# Fitting a nanobody to an archaeal DUF2283 protein

The surface this nanobody covers is a patchwork of helices and loops, where negatively charged aspartates lie among methionines, valines and aromatic rings. It belongs to a DUF2283 domain-containing protein from Archaea.

Target sequence: MTEDDGDGVTARYYEAGGERVLTFERDGRTAALAQNSEGYAMVTVRPDPDGDELERYYGFDMALDHAAERLGVHVADLPVPDEAADMGM

Starting nanobody: QVQLVESGGGLVQAGGSLRLSCAASGITFDDHTLAWYRQDPGKQRALVARIGVYGRTRYDDSVKGRFTISRDNAKNTVHLQMNSLKPEDTAVYYCNARSQYTPEEYWGQGTQVTVSS

Modelled complex:
């Protein structure tokens, strides 16, 4: 599990249940990005790691933008861990 | 039809610099992750640098601090500034584009970079 913090946003990366999971939290608000570990799957955006899918994207950047919107920050302010940098197709 | 056209390769002495350019047409450039890959003789293509839609960059460890990827969305171009070149950087360099919204991926024809001692 890897954790970064930037601009009041906490990010965590882990792999579980056949998925790569990147979560963000700010002031009790959360967003999660998930991708199957097989490496060619779309990135899903969820309200939290176990939540229902809100949207899915081929590209990591659009998934990040959706997560940033949920947290009320700019996408550039999300602290993306190195382990998650290659998420997306 | 989509085209990615690389330019700026050539022969350069070790310690020198080159700037690679890739001009894209036939895609919505702003919606693509752009990248440079290299191919050594007899090897598979390897990622050198990637730049996302919002400008977030990633680099292979061997080029960090020496190479800089950038994009110009107004001109539909992506660039690789290659500084402090080493003979080990000799390879064919390919431009790559991946859509944020579809499974499409595109490649350029490649440009040769040769770094002499």
């Amino acid at each position: 599990m890897t954790e970064d913090d930037g601009d009041g946003v906490t990010a965590r990366y882990y792999e579980a249940g056949g998925e790569r999971v990147l979560t963000f939290e700010r002031d009790g608000r959360t967003a999660a990005l998930a991708q199957n570990s097989e490496g060619y799957a779309m990135v899903t955006v969820r309200p939290d790691p176990d939540g229902d899918e809100l949207e899915r994207y081929y590209g990591f950047d659009m998934a990040l933008d959706h997560a940033a919107e949920r947290l009320g920050v700019h996408v550039a302010d999300l602290p993306v861990p190195d382990e998650a940098a290659d998420m997306g197709m | 039809q989509v085209q990615l056209v690389e330019s700026g390769g050539g022969l350069v002495q070790a310690g020198g610099s080159l700037r690679l350019s890739c001009a894209a047409s036939g895609i919505t450039f702003d919606d693509h992750t752009l990248a440079w890959y290299r191919q050594d003789p007899g090897k598979q293509r390897a990622l050198v640098a990637r730049i996302g839609v919002y400008g977030r960059t990633r680099y292979d460890d061997s080029v960090k601090g020496r190479f800089t990827i950038s994009r110009d969305n107004a001109k539909n171009t992506v660039h690789l500034q290659m500084n402090s070149l080493k003979p080990e950087d000799t390879a064919v360099y390919y431009c790559n584009a991946r859509s944020q919204y579809t499974p499409e991926e595109y490649w350029g024809q490649g440009t040769q970079v040769t770094v002499s001692s």

Two of the nanobody's binding loops make the main contacts. CDR2 lies against the target helix carrying D61, M62 and D65 and reaches the stretch from V75 to A85. CDR3 meets target Y58, G59, D61, M62 and M89.

All structures and binding outcomes here are computer predictions, not measurements. In each round, a script applies mutations to the best design so far.

## Round 1: V53->M and Y54->D

In the model, V53->M and Y54->D make the binder far less sticky toward the target. Both original CDR2 residues rest against target D61 and M62, and Y54 also reaches D65 and V75. The variant has no reliable placement, but trading a ring for a negative charge beside two aspartates is a plausible cause.

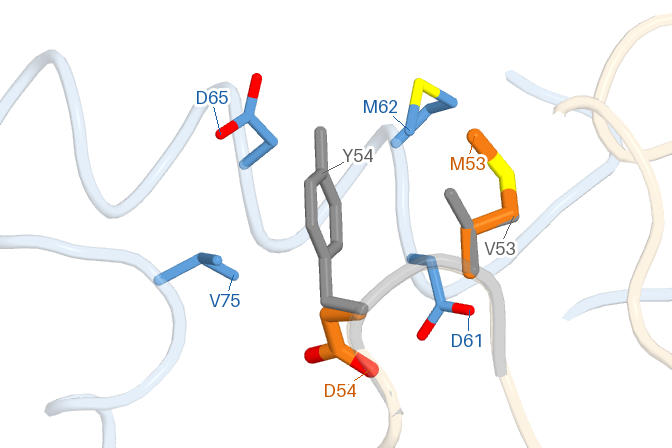
Y54->D and V53->M laid onto the earlier design's pose, with old side chains gray, new ones orange, and target D61, M62, D65 and V75 blue. In every panel, a dashed line is a polar contact in that particular model; the text goes by what most predictions agree on, which may be fewer bonds.

## Round 2: G52->K and S99->L

Against the starting design, the G52->K and S99->L variant ranks far lower for predicted binding. G52 in CDR2 only grazes target D61, as S99 in CDR3 does target Y58 and G59. The model cannot settle on a pose afterward, perhaps because these sites have little room for larger side chains.

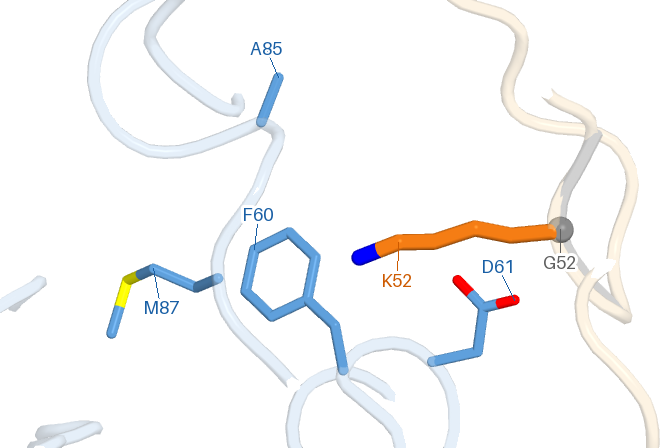
G52->K laid onto the earlier design's pose, with target F60, D61, A85 and M87.

## Round 3: R98->P and Y101->F

Relative to the start, the design with R98->P and Y101->F is expected to bind far worse. In the original CDR3, R98 leans on target M89 and Y101 on target M62. The new contacts are uncertain. Proline removes a long side chain and restricts the backbone, so it may distort the loop.

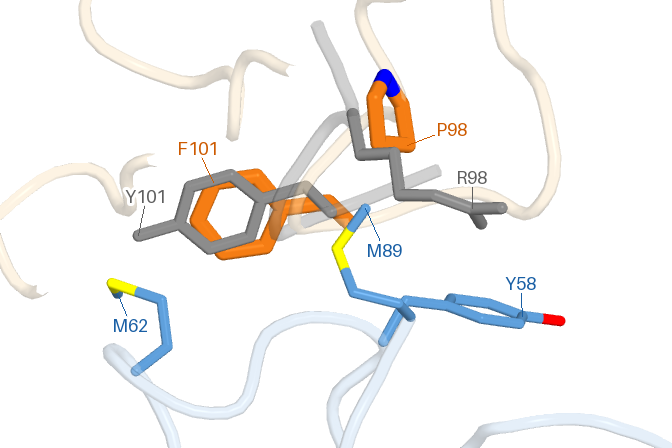
Y101->F and R98->P with target Y58, M62 and M89.

## Round 4: S99->Q and Q100->G

With S99->Q and Q100->G in place, predicted binding is far weaker than at the start. Binder Q100 forms backbone hydrogen bonds with target Y58 and G59, while its side chain bonds to the backbone of D61 and M62. Glycine removes that side chain and adds flexibility, which could explain why no dependable pose emerges. Extra bulk at the lightly contacting binder position 99 may also matter.

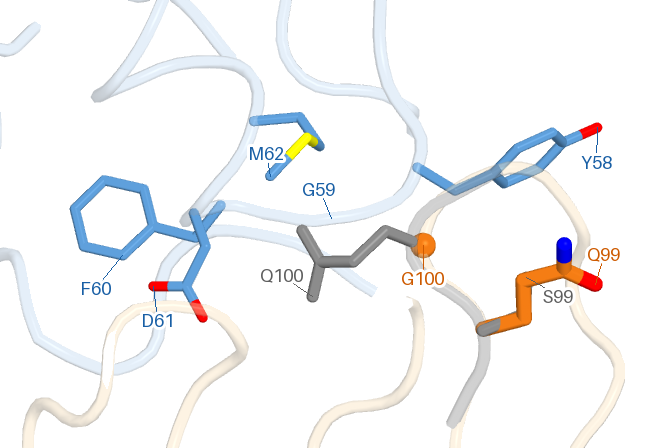
Q100->G and S99->Q laid onto the earlier design's pose, with target Y58, G59, F60, D61 and M62.

## Round 5: Y54->F and Q100->E

The Y54->F and Q100->E mutations seem to help predicted binding, and this becomes the best design so far. Binder F54 keeps tyrosine's contacts with target D61, M62, D65 and V75, so the hydroxyl looks dispensable.

Binder E100 loses the backbone bond to target Y58, keeps the bonds to G59, D61 and M62, and now presses against D61. That brings like charges together. However, backbone NH groups at the start of a helix often welcome a carboxylate, which may outweigh the repulsion. Either mutation could be responsible for the gain.

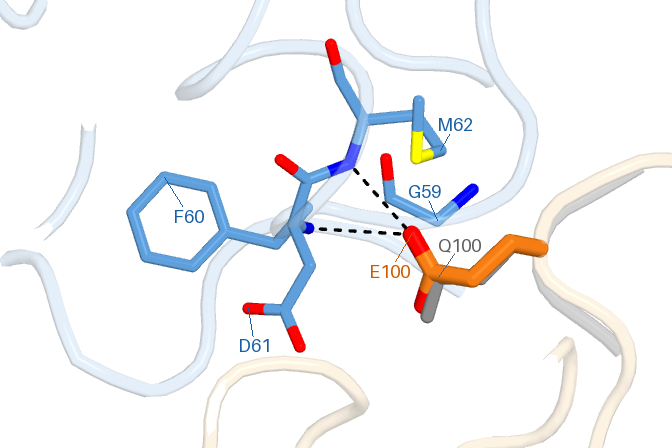
Q100->E with target G59, F60, D61 and M62.

## Round 6: R56->Y and T102->V

R56->Y and T102->V leave the modelled binder far less sticky than the best design so far. R56 in CDR2 hydrogen-bonds to the backbone of target L78 and lies against V80, while T102 in CDR3 just brushes target Y58. The variant cannot be placed reliably. A rigid tyrosine may be unable to reproduce arginine's flexible reach to the backbone.

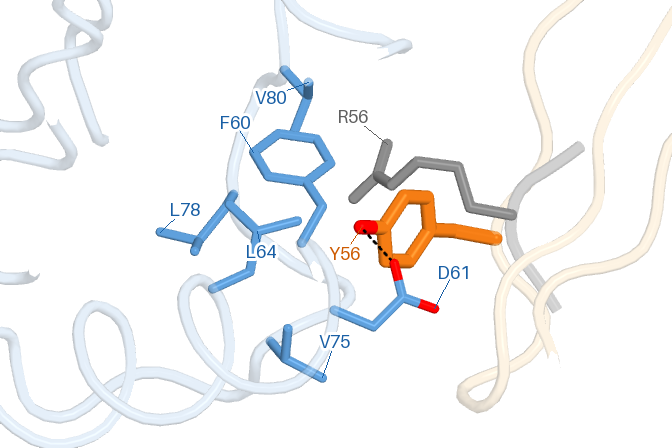
R56->Y with target F60, D61, L64, V75, L78 and V80.

## Round 7: R50->N and T102->L

The R50->N and T102->L variant ranks about level with the best design so far for predicted binding, and is not kept. In CDR2, R50 skims target A85 and D86, whereas N50 makes no consistent contact. Binder L102 touches target Y58 as lightly as threonine does. Neither site appears to carry much load here.

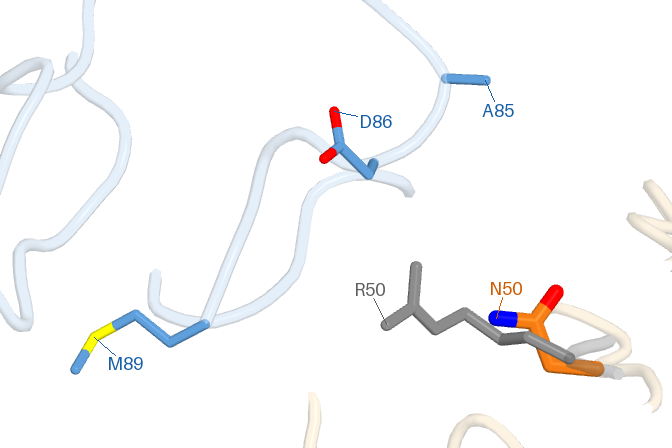
R50->N with target A85, D86 and M89.

## Round 8: R50->Y and F54->H

With R50->Y and F54->H, the nanobody is predicted to bind far worse than the best design so far. No trustworthy pose shows why. Histidine is smaller and more polar than binder F54 and may fit poorly against target M62 and V75. Alternatively, a ring at binder position 50 may crowd its neighbours.

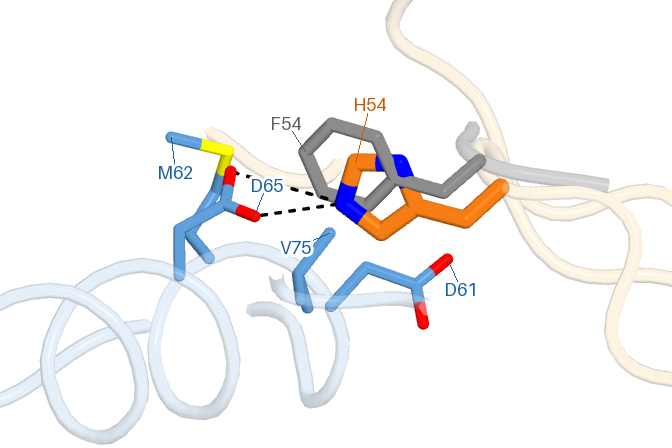
F54->H with target D61, M62, D65 and V75.

## Round 9: V53->A and R58->H

After V53->A and R58->H, computed binding is weaker than for the best design so far. Binder A53 keeps its backbone hydrogen bond to target D61 but loses valine's packing there. CDR2 position 58 shifts its contact from target A85 to D86.

New hydrogen bonds link binder R50 to target M87, and binder F54 and G55 to target D61, but binder E100 loses its hold on D61. The added bonds apparently do not repay the losses.

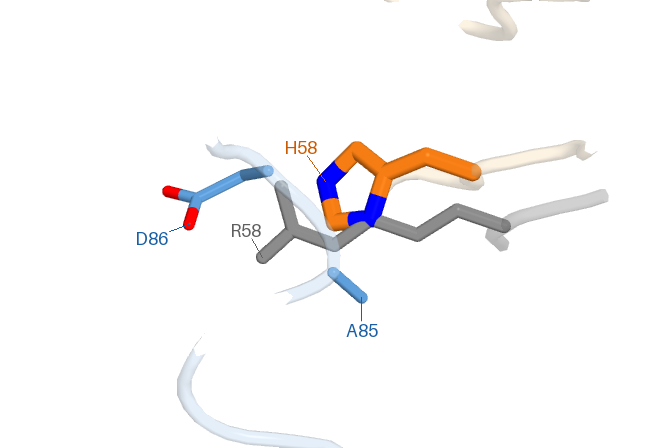
R58->H with target A85 and D86.

## Round 10: R98->I and Y101->I

The R98->I and Y101->I pair seems to hurt predicted binding badly. Binder I98 scarcely reaches target M89, where arginine sits snugly. Binder I101 gives up tyrosine's contact with target M62 and only grazes Y58. Isoleucine is hydrophobic, but it seems to lack the reach or shape to meet either methionine well.

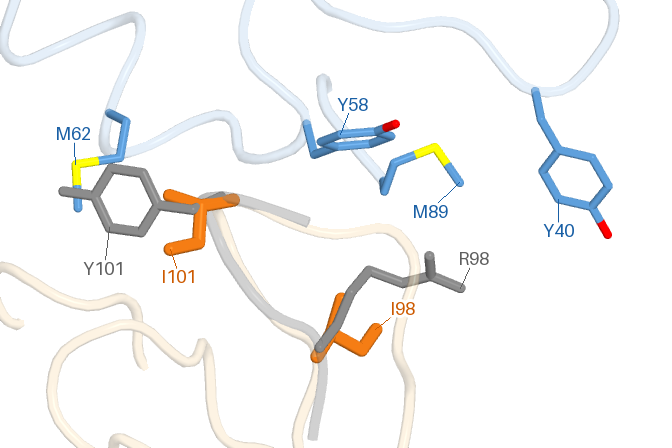
R98->I and Y101->I with target Y40, Y58, M62 and M89.

## Round 11: T33->A and R98->F

By the model's estimate, T33->A and R98->F make the binder less sticky than the best design so far. In CDR1, A33 loses threonine's faint contact with target D61. Binder F98 still rests on target M89, and binder R56 gains contact with target F60. These contacts do not clearly explain the decline.

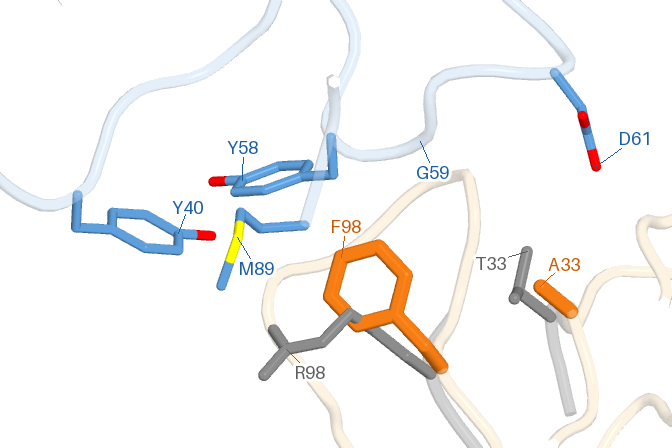
R98->F and T33->A with target Y40, Y58, G59, D61 and M89.

## Round 12: V53->E and Y101->F

Compared with the best design so far, the V53->E and Y101->F variant ranks far lower for predicted binding. Binder V53 sits against target D61, so a glutamate there probably meets repulsion, although no clear pose confirms it. The hydroxyl lost from binder Y101, which contacts target M62, could contribute too, since Y101->F also features in round 3's large drop.

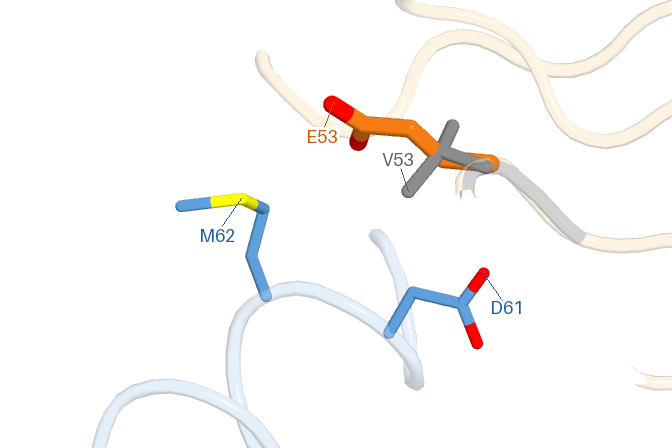
V53->E with target D61 and M62.

## Round 13: V53->K and F54->S

The design with V53->K and F54->S is expected to bind far worse than the best design so far. Lysine might seem a natural partner for target D61, but it replaces a compact valine, while serine removes the ring covering target D61, M62, D65 and V75. The model finds no convincing pose, suggesting that any charge attraction cannot replace the lost packing.

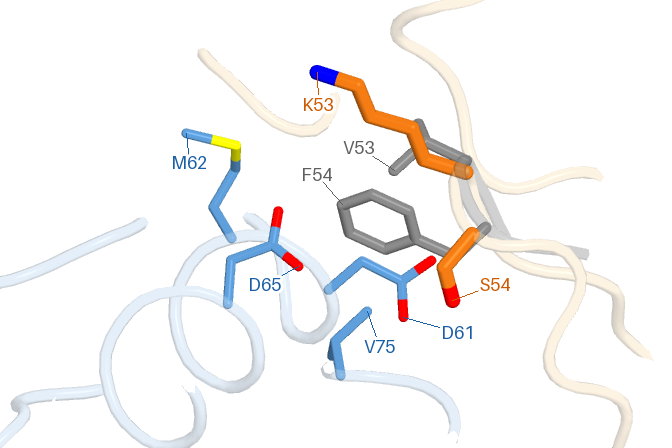
F54->S and V53->K with target D61, M62, D65 and V75.

## Round 14: R58->E and Y101->T

With R58->E and Y101->T in place, modelled binding is weaker than for the best design so far. Binder E58 trades arginine's firm contact with target A85 for a glancing one with A85 and D86, whose charge may repel it. Binder T101 leaves target M62 and just brushes Y58. Binder V53 also stops packing against target D61.

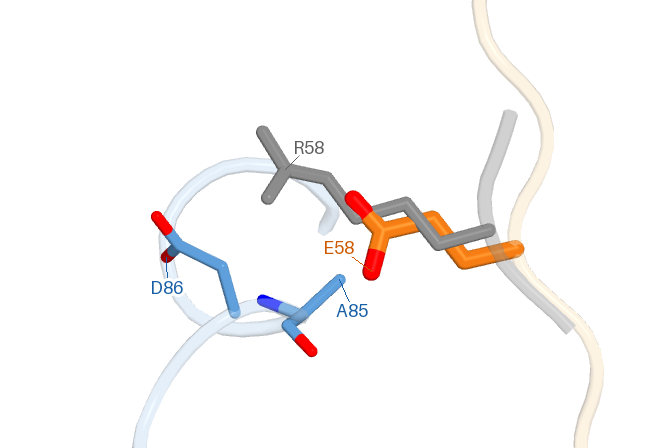
R58->E with target A85 and D86.

## Round 15: V53->T and P103->M

The V53->T and P103->M mutations appear to do great harm to predicted binding. Beforehand, binder V53 lies against target D61, and P103 in CDR3 against target Y58. Afterward, the pose is uncertain. Threonine makes a nonpolar contact more polar, and replacing proline may loosen CDR3, so either could be the cause.

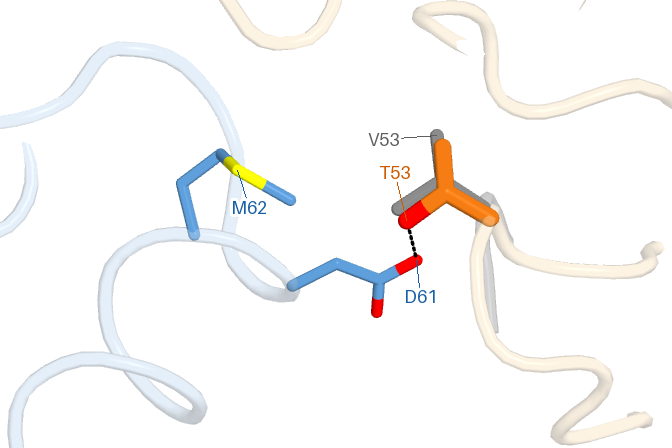
V53->T with target D61 and M62.

## Round 16: R56->N and Y101->L

R56->N and Y101->L are predicted to make the binder less sticky than the best design so far. The shorter binder N56 hydrogen-bonds to target D61 instead of reaching L78 and V80. Binder L101 only skims target Y58 and M62, where tyrosine rests firmly on M62. Binder P103 gains contact with target Y40, but binder F54 loses M62. The interface seems to give up more than it gains.

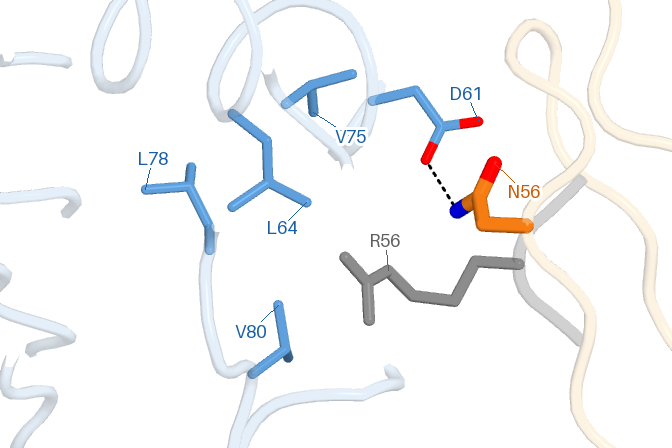
R56->N with target D61, L64, V75, L78 and V80.

## Round 17: V53->I and Y101->L

Against the best design so far, the V53->I and Y101->L variant ranks higher for predicted binding, and both mutations are kept. Binder I53 retains valine's backbone bond and packing with target D61 and also reaches M62, although binder F54 loses that methionine. Binder L101 takes over tyrosine's contact with M62.

Isoleucine's extra carbon plausibly improves the fit, but neither mutation is tested alone. The same leucine accompanies a decline in round 16, so its partner mutation matters.

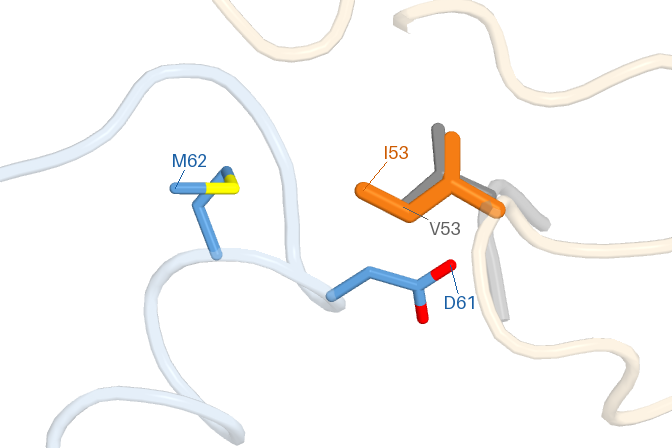
V53->I with target D61 and M62.

## The best design overall

The round 17 design carries V53->I, Y54->F, Q100->E and Y101->L. Its predicted binding is far better than the starting design's, and its interface is modelled with moderate confidence.

Final sequence: QVQLVESGGGLVQAGGSLRLSCAASGITFDDHTLAWYRQDPGKQRALVARIGIFGRTRYDDSVKGRFTISRDNAKNTVHLQMNSLKPEDTAVYYCNARSELTPEEYWGQGTQVTVSS

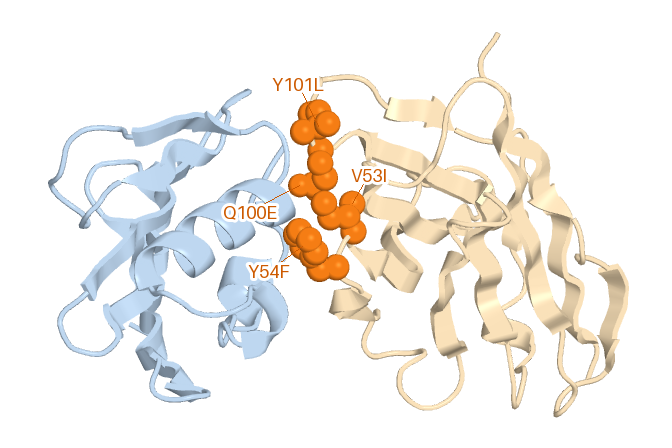
The whole final complex, with the target pale blue, the binder pale orange, and side chains that differ from the start as orange spheres.

## What this target wants from a binder

The predictions favor nonpolar packing and backbone hydrogen bonds centred on target D61 and M62. Because mutations come in pairs, the preferences at single positions remain inferences.

In CDR2, they favor a branched hydrophobic residue at 53, with isoleucine in the best design, and a phenyl ring at 54 against target D61, D65 and V75. Arginine suits binder position 56, bonding to the backbone of target V75 and L78, and position 58, resting on target A85.

In CDR3, they favor glutamate or the original glutamine at 100, bonding to the backbone of target D61 and M62. Around it, binder R98 meets target M89, L101 meets M62 and P103 meets Y58. Binder positions 50 and 102 tolerate some change, though R50 bonds to target A85 in the final model.

The predictions argue against charged, polar or very small residues at binder positions 53 and 54, added bulk at 52 and 99, glycine at 100, and replacing the arginines at 56, 58 and 98.